# A nanobody against the mannitol-specific phosphotransferase enzyme IIA component

The starting design was a nanobody that laid both its loops and its framework against the mannitol-specific phosphotransferase enzyme IIA component from Bacillota. Nothing here was measured: every structure and every effect on binding is a prediction.

Target sequence: MEVLTADNVMLGLPSEERFEAIKRVGKKLVENGYVEEQYIEGMIKREEDISTYIGNGVAIPHAVSEYVKYIKGSGIVIAQYPQGVDFGAGKAYLVIGIAGKGDEHMNILSKIAIVCSEIDNVKKLVSAKDPEEVINTIEREVL

Starting nanobody: QVQLQESGGGLVQAGGSLRLSCAASGNIRVMAAMGWYRQAPGKEREFVAAIFGSGGTVYADSVKGRFTISRDNAKNTVYLQMNSLKPEDTAVYYCASLFDAYWGQGTQVTVSS

The two are predicted to dock like this:
């Protein structure tokens, strides 16, 4: 099961409430076979505890640990919101849903955070017009 | 389990400096992504700064150039050096692990004019 494919990328989404954005990336994780539906509840609980907004216009919704049992395989879904989503802690232009099985959890989160800590990478991702631009930006930086 | 303990808050005059510390105990994997958030009275908690295992740092626009996040891996401690403080920086400052949703009890920073 590939962690990131073109089918995992949603571009040009209209702004919405942050929990609707979390559900959207969660449902894409379900549709593409990475998680069972129950994982979405875990993602919501995680955001309610400490926001998954990590600065530079990026949020990384993922579930609290007791919902890890609903992960079928490791993957990420990327939702691009050109006008942003208010996460309270900051405004996210990229909402990246993450499912990490076992030790892959920290590795995937770390790789995404490294890419997004560089604002020029975030700008490329927010301006991307096709999913391959998104994939290339993330994979190129995760050498 | 992980515990995060903030220290270094207090009362300071505008234009002054403070250094916050956050000591992490337990699982050292939390050091992969650590950050600071703050909450002023009547406001939502907002992002301030983060530091990642790669050494990369991210800052909120409101603190860029004035605040510096750093860490000492030998002590499992993250620091927030706050310079040129303004009354609008007044808040409770929380240390957090960004990947695992642990955070401390907070430390009060009050900047008087």
């Amino acid at each position: 099961m590939e962690v990131l494919t073109a089918d995992n990328v949603m571009l040009g989404l209209p702004s919405e409430e942050r929990f609707e954005a979390i559900k959207r990336v969660g449902k894409k994780l379900v549709e593409n076979g990475y998680v069972e539906e129950q994982y979405i509840e875990g993602m919501i609980k995680r955001e309610e505890d400490i926001s998954t907004y990590i600065g530079n216009g990026v949020a990384i919704p993922h579930a609290v640990s007791e919902y890890v049992k609903y992960i079928k395989g490791s993957g990420i879904v990327i939702a691009q919101y050109p006008q942003g989503v208010d996460f309270g802690a900051g405004k996210a232009y990229l909402v990246i849903g993450i499912a990490g099985k076992g030790d892959e959890h920290m590795n995937i989160l770390s790789k995404i955070a490294i890419v997004c800590s560089e604002i020029d990478n975030v700008k490329k991702l927010v301006s991307a017009k096709d999913p391959e631009e998104v994939i290339n930006t993330i994979e190129r930086e995760v050498l | 389990q992980v515990q995060l303990q903030e220290s270094g808050g207090g009362l300071v005059q505008a234009g002054g400096s403070l250094r916050l510390s956050c000591a992490a105990s337990g699982n050292i994997r939390v050091m992969a992504a650590m950050g600071w958030y703050r909450q002023a009275p009547g406001k939502e908690r907002e992002f301030v700064a983060a530091i990642f295992g790669s050494g990369g740092t991210v800052y909120a626009d409101s603190v860029k150039g004035r605040f510096t996040i750093s860490r000492d891996n030998a002590k499992n401690t993250v620091y927030l050096q706050m310079n040129s403080l303004k009354p609008e920086d007044t808040a409770v400052y929380y240390c957090a692990s960004l990947f695992d949703a642990y955070w401390g009890q907070g430390t009060q920073v009050t900047v008087s004019s």

Numbering runs sequentially along each chain, not by an antibody scheme. In the nanobody's CDR3, Phe99 lay among the target's Ile60, Met106, Leu109, Ser110 and Ala113. CDR2 covered the helix carrying Ala113, Ile114 and Ser117. From the framework, Tyr37 and Phe47 met the target's loops around Tyr53 and Ala89, and Glu44 paired with its Arg18.

Each mutant was compared with its parent, the best design up to that point. Substitutions always refer to the nanobody.

## Ala32→Val and Asp100→Glu

Ala32 in CDR1 grazed the target's Met106 and Ser110, and Asp100 in CDR3 grazed His105 and Met106. Together the substitutions were computed to be strongly unfavorable. No reliable pose emerged; both add bulk near Met106, where room may be scarce.

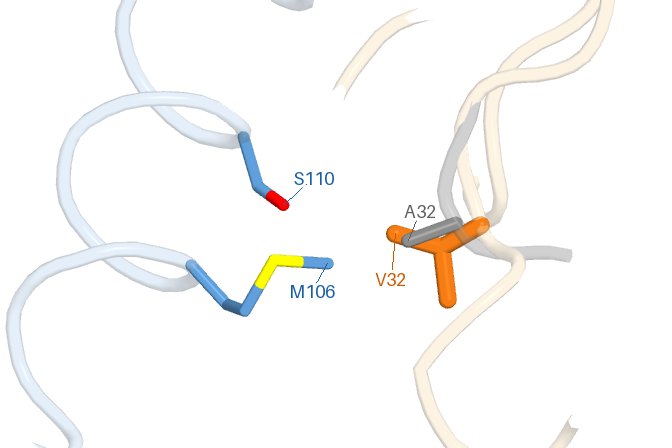
Ala32→Val is overlaid on the parent's pose near Met106 and Ser110, with the old side chain gray, the new one orange and target residues blue. Dashes in these pictures mark polar contacts in a single prediction; a bond that most other predictions lack is treated as absent in the text.

## Ser97→Asn and Phe99→Tyr

Ser97 in CDR3 brushed the target's Arg46, while Phe99 filled its largely hydrophobic pocket and hydrogen-bonded through the backbone to His62. Predicted binding was greatly reduced. The complex could not be modelled with confidence. Burying a hydroxyl could be costly, though Asn97 may have contributed.

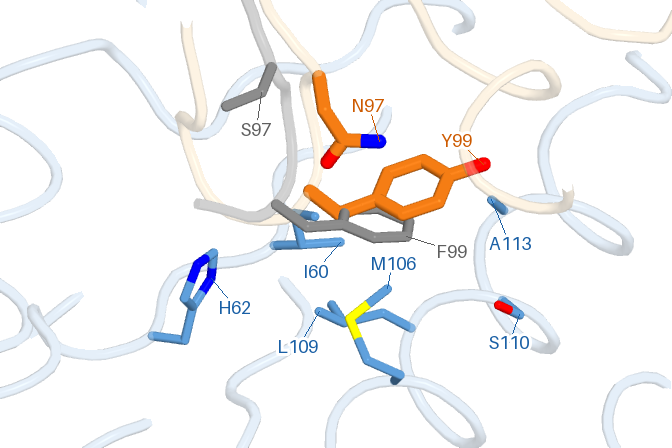
Phe99→Tyr and Ser97→Asn are shown with target Ile60, His62, Met106 and Leu109.

## Ser54→Leu

Ser54 in CDR2 rested against the target's Ile114. The calculation strongly disfavored leucine and found no convincing pose. A hydrophobic neighbor might seem to invite leucine, but this turn probably had no space for it.

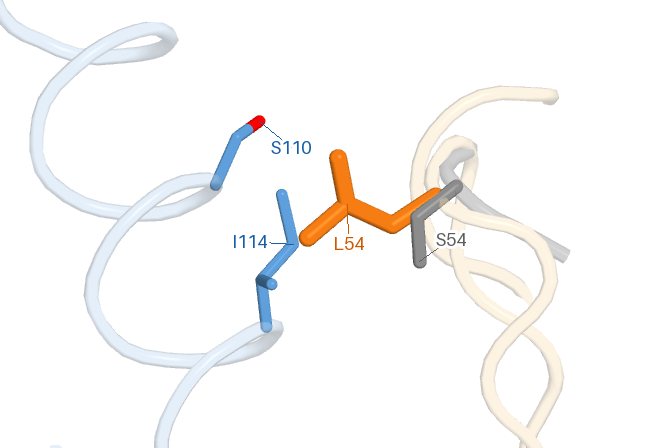
Ser54→Leu is overlaid on the parent's pose beside target Ser110 and Ile114.

## Ser54→Phe and Ala101→Val

Ser54 touched the target's Ile114, and Ala101 in CDR3 lay against its Arg46. This mutant was predicted to bind far more weakly. Its placement was uncertain, consistent with crowding at position 54, although valine's share is unknown.

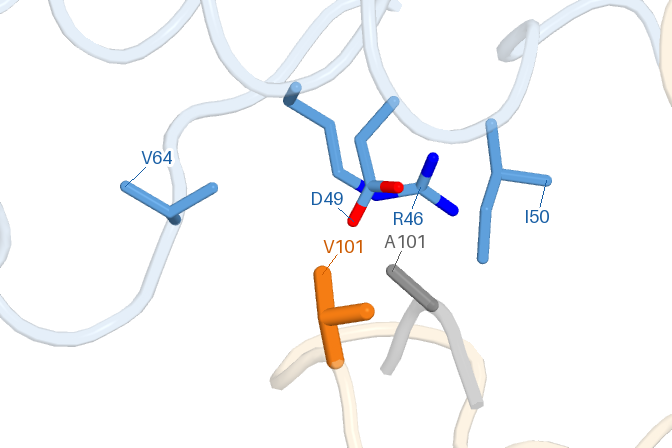
Ala101→Val is shown near target Arg46, Asp49 and Ile50.

## Phe52→Leu and Leu98→Tyr

Phe52 in CDR2 covered the target's Ala113 and Ser117, and the backbone of Leu98 in CDR3 hydrogen-bonded to Arg46. The pair was computed to be highly unfavorable, leaving no dependable pose. Either losing a flat ring at 52 or fitting one in at 98 could have been responsible.

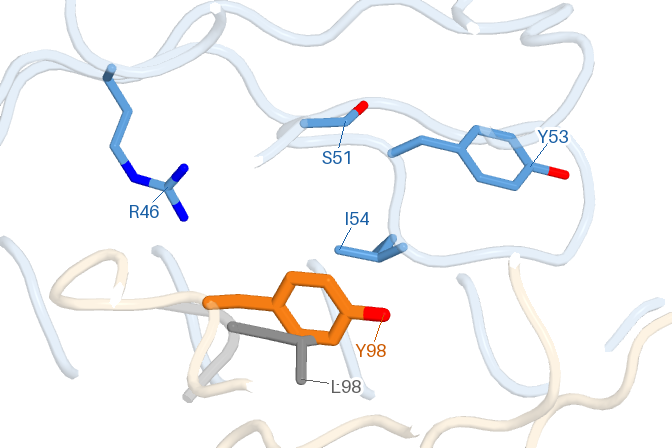
Leu98→Tyr is shown with target Arg46, Ser51, Tyr53 and Ile54.

## Phe52→Leu and Phe99→Leu

These two phenylalanines flanked the target's Ala113, with Phe99 also reaching Ile60. Predicted binding fell sharply. No arrangement was convincing, perhaps because leucine kept the hydrophobicity of the rings without their shape.

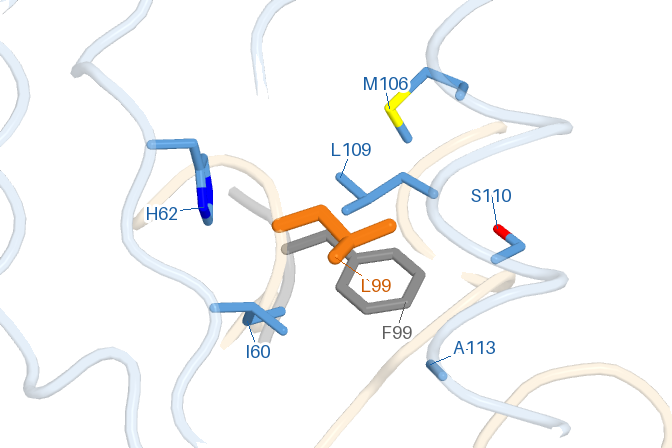
Phe99→Leu is shown among target Ile60, Met106, Leu109 and Ala113.

## Phe52→Gln and Tyr102→Gln

Phe52 leaned on the target helix, whereas Tyr102 in CDR3 only skimmed the target's Ile50. The mutant was heavily disfavored by the calculation and had no settled pose. Flexible, polar glutamine may cover Ala113 poorly, but the two effects could not be separated.

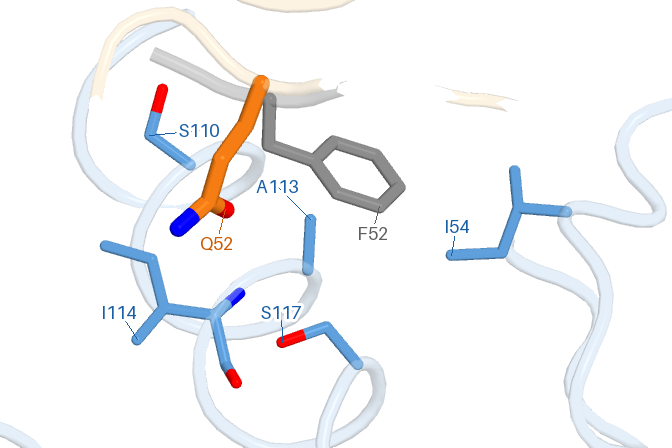
Phe52→Gln is overlaid on the parent's pose near target Ala113, Ile114 and Ser117.

## Arg29→Thr and Tyr102→His

Arg29 in CDR1 formed a salt bridge with the target's Asp103, and Tyr102 lay at the edge of Ile50. Much weaker binding was predicted, with no trustworthy pose. Threonine cannot make that salt bridge, though His102 may also have mattered.

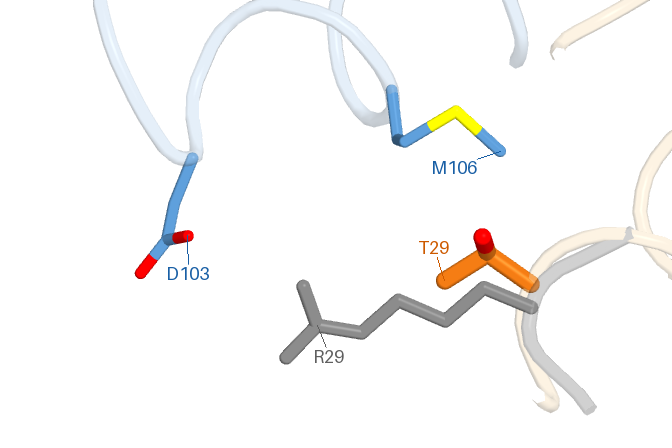
Arg29→Thr is overlaid on the parent's pose near target Asp103 and Met106.

## Ser97→Thr and Leu98→Ala

Both residues adjoined the target's Arg46, Ser97 loosely and Leu98 through a backbone hydrogen bond. The result was computed to be very unfavorable, and the pose was unresolved. Alanine can make the same backbone bond, so altered packing or loop shape seemed a likelier cause.

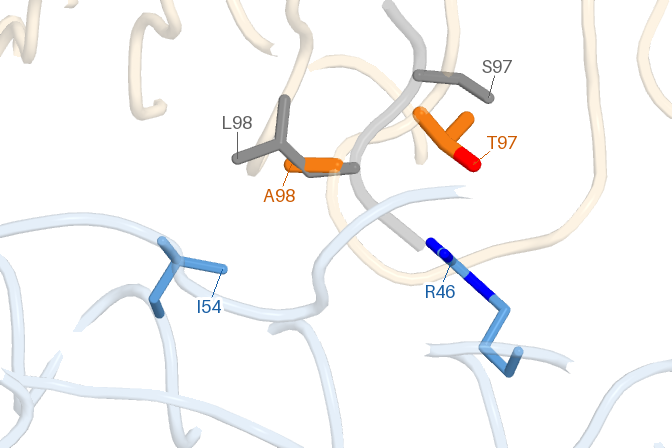
Leu98→Ala and Ser97→Thr are shown with target Arg46 and Ile54.

## Gly56→His and Tyr59→His

In CDR2, Gly56 just reached the target's Ser117, and Tyr59 had no lasting contact. Predicted binding was improved, and this mutant became the parent. His56 lay against Ser117 and Glu118, while His59 still made no steady contact. Added surface at the helix end plausibly helped, but neither substitution was tested alone.

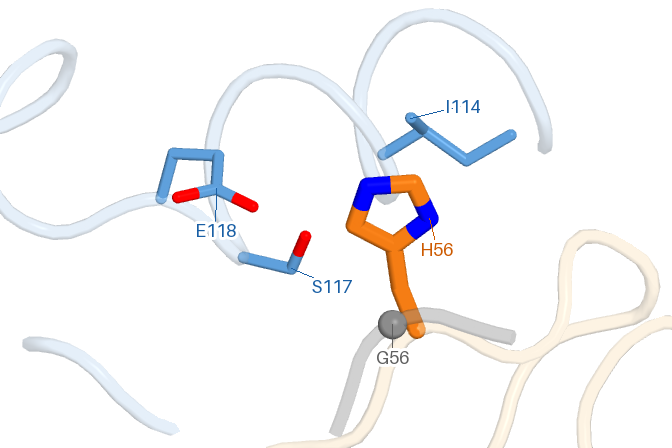
Gly56→His is shown beside target Ile114, Ser117 and Glu118.

## Ser54→Thr

Ser54 still sat against the target's Ile114 in the new parent. Threonine was predicted to bind far more weakly, and no firm pose was found. It keeps the hydroxyl and adds only a methyl group, suggesting a tight limit on size or branching.

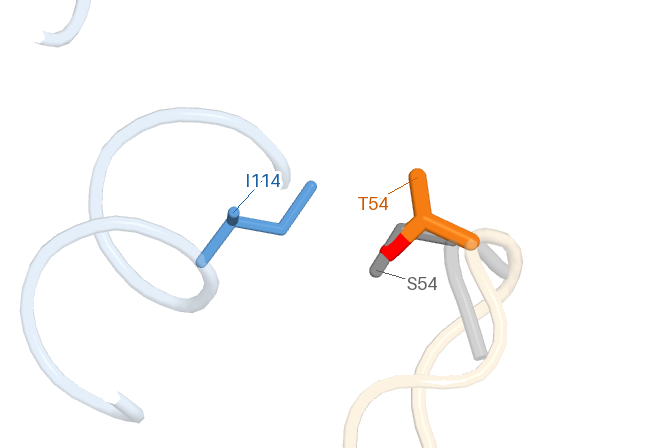
Ser54→Thr is overlaid on the parent's pose next to target Ile114.

## Ser97→Arg and Tyr102→Glu

Ser97 and Tyr102 made only glancing contacts, with the target's Arg46 and Ile50 respectively. The calculation strongly disfavored the charged pair and gave no reliable complex. Arg97 might repel Arg46, or either change might distort CDR3.

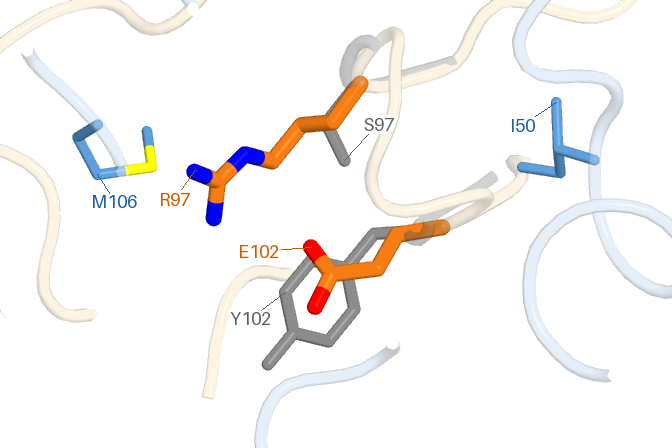
Ser97→Arg and Tyr102→Glu are overlaid on the parent's pose with target Ile50 and Met106.

## Phe99→Leu

Here the only residue replaced was Phe99, whose ring spanned the target's pocket from Ile60 to Ala113. Predicted binding was greatly reduced. Leu99 kept the backbone bond to His62 and the contacts with Met106, Leu109 and Ser110, but lost Ile60 and Ala113. It apparently left the pocket underfilled.

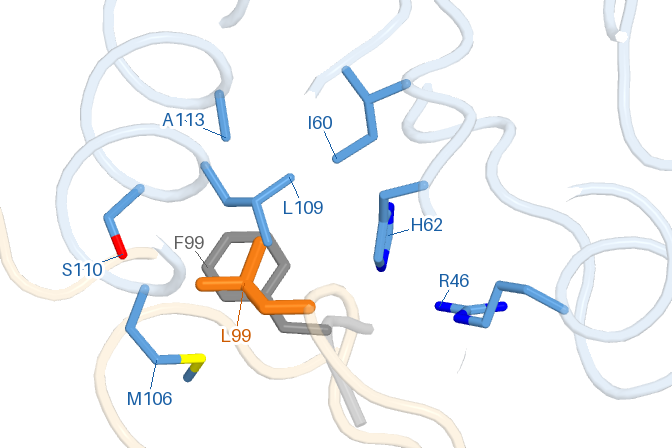
Phe99→Leu is shown with target Ile60, His62, Met106, Leu109, Ser110 and Ala113.

## Phe52→Tyr

Phe52 lay over the target's Ala113 and Ser117. Tyrosine was favored by the calculation and was carried forward with both histidines. Tyr52 stayed on Ala113, both it and His56 left Ser117, and the nanobody's framework Glu46 gained contact with target Ala89. The nanobody may have settled slightly differently, but these contacts do not clearly explain the gain.

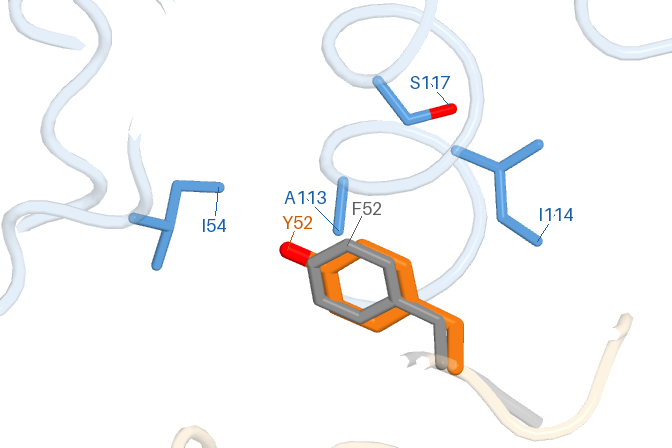
Phe52→Tyr is shown with target Ile54, Ala113, Ile114 and Ser117.

## Phe99→Ala and Tyr102→Arg

Phe99 occupied the target's pocket, and Tyr102 brushed its Ile50. This combination was computed to be severely unfavorable, with no credible pose. Alanine would leave the pocket emptier than leucine did, probably enough to matter whatever Arg102 contributed.

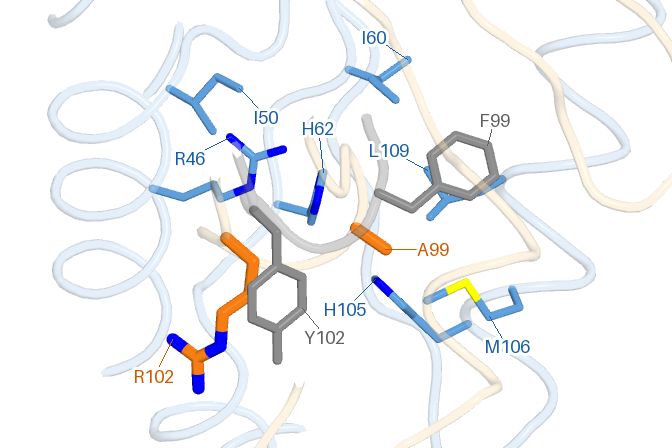
Phe99→Ala and Tyr102→Arg are shown with target Ile50, Ile60, Met106 and Leu109.

## Val58→Asp

Val58 in CDR2 nestled against the target's Gly55, Asn56 and Ser117. With aspartate, the nanobody was predicted to bind much more weakly and could not be placed with confidence. Burying a charge with no positive partner among those residues was the likely cost.

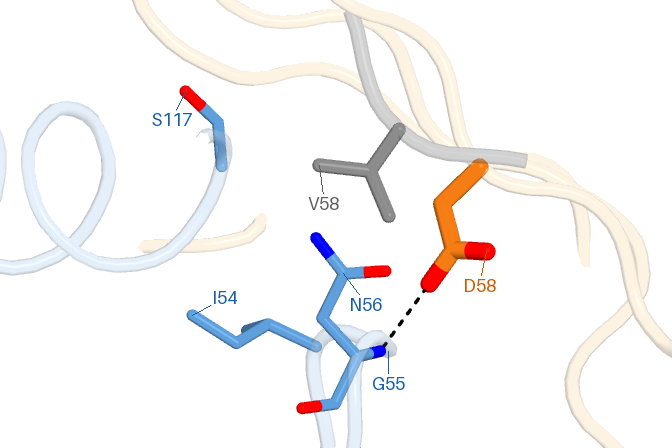
Val58→Asp is shown near target Ile54, Gly55, Asn56 and Ser117.

## Tyr102→Ile

Tyr102 had only marginal contact with the target's Ile50. Predicted binding was reduced, though less drastically than for aspartate at 58. Ile102 grazed Ile50 just as lightly, so the contacts offered no explanation; tyrosine may help support CDR3.

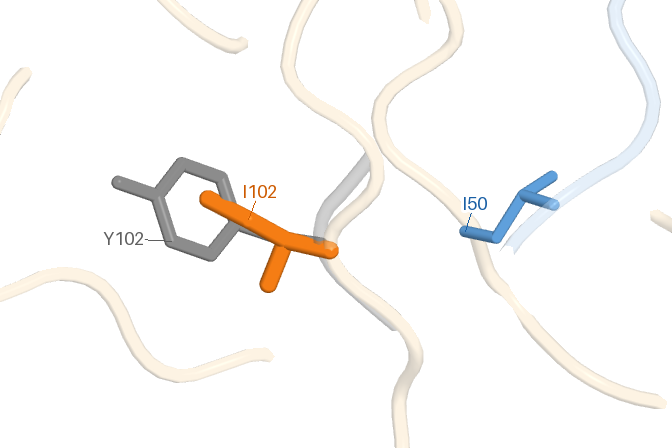
Tyr102→Ile is shown beside target Ile50.

## Tyr52→Phe and Phe99→Trp

Tyr52 rested on the target's Ala113, and Phe99 filled the adjoining pocket. The mutant was strongly disfavored by the calculation and lacked a dependable pose. Since earlier parents had docked with Phe52, an oversized tryptophan was the likelier cause.

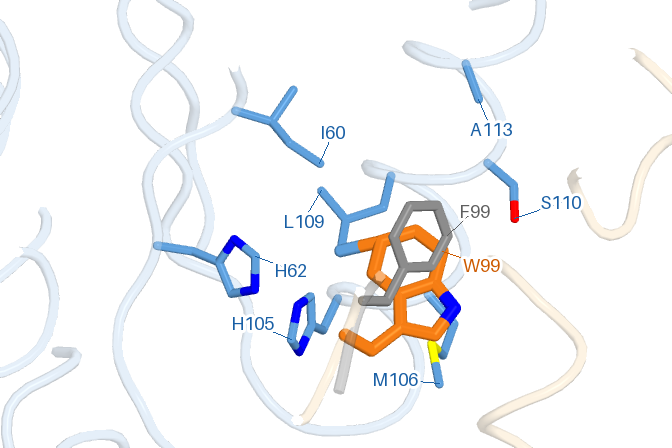
Phe99→Trp is shown among target Ile60, His62, Met106, Leu109 and Ala113.

## The resulting design

The best design carried Phe52→Tyr, Gly56→His and Tyr59→His, all in CDR2. It was predicted to bind far more tightly than the starting nanobody, with a confidently modelled interface in which His56 lay against the target's Ile114.

Final nanobody: QVQLQESGGGLVQAGGSLRLSCAASGNIRVMAAMGWYRQAPGKEREFVAAIYGSGHTVHADSVKGRFTISRDNAKNTVYLQMNSLKPEDTAVYYCASLFDAYWGQGTQVTVSS

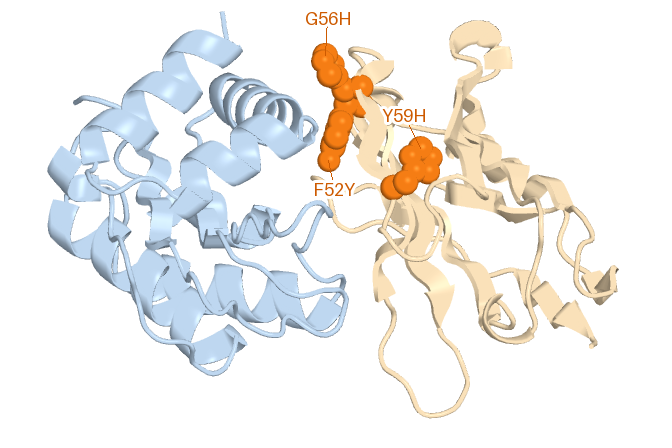
The final complex is shown with the target pale blue, the nanobody pale orange and the side chains that differ from the start as orange spheres.

## What this target wants from a binder

The predictions favor phenylalanine at nanobody position 99, filling the pocket between the target's Ile60 and the helix from Met106 to Ala113, with its backbone bonded to His62. Along that helix they favor an aromatic residue at 52, preferably tyrosine, and a small serine at 54. They also favor histidine at 56, tested only together with His59, and a compact nonpolar valine at 58.

The rest of the modelled interface rested on residues the best design kept. Leu98 and Ala101 met the target's Arg46, while framework Tyr37, Phe47 and Trp103 covered the stretch from Ile50 to Gly55, the first two also reaching Ala89. Glu44 paired with Arg18. These framework residues were never varied, so their importance is inferred from contacts alone.

The calculations argue against enlarging residue 54, putting an acidic side chain at 58, or resizing residue 99. They also favor keeping Tyr102, a reminder that a residue with little target contact is not necessarily free to change.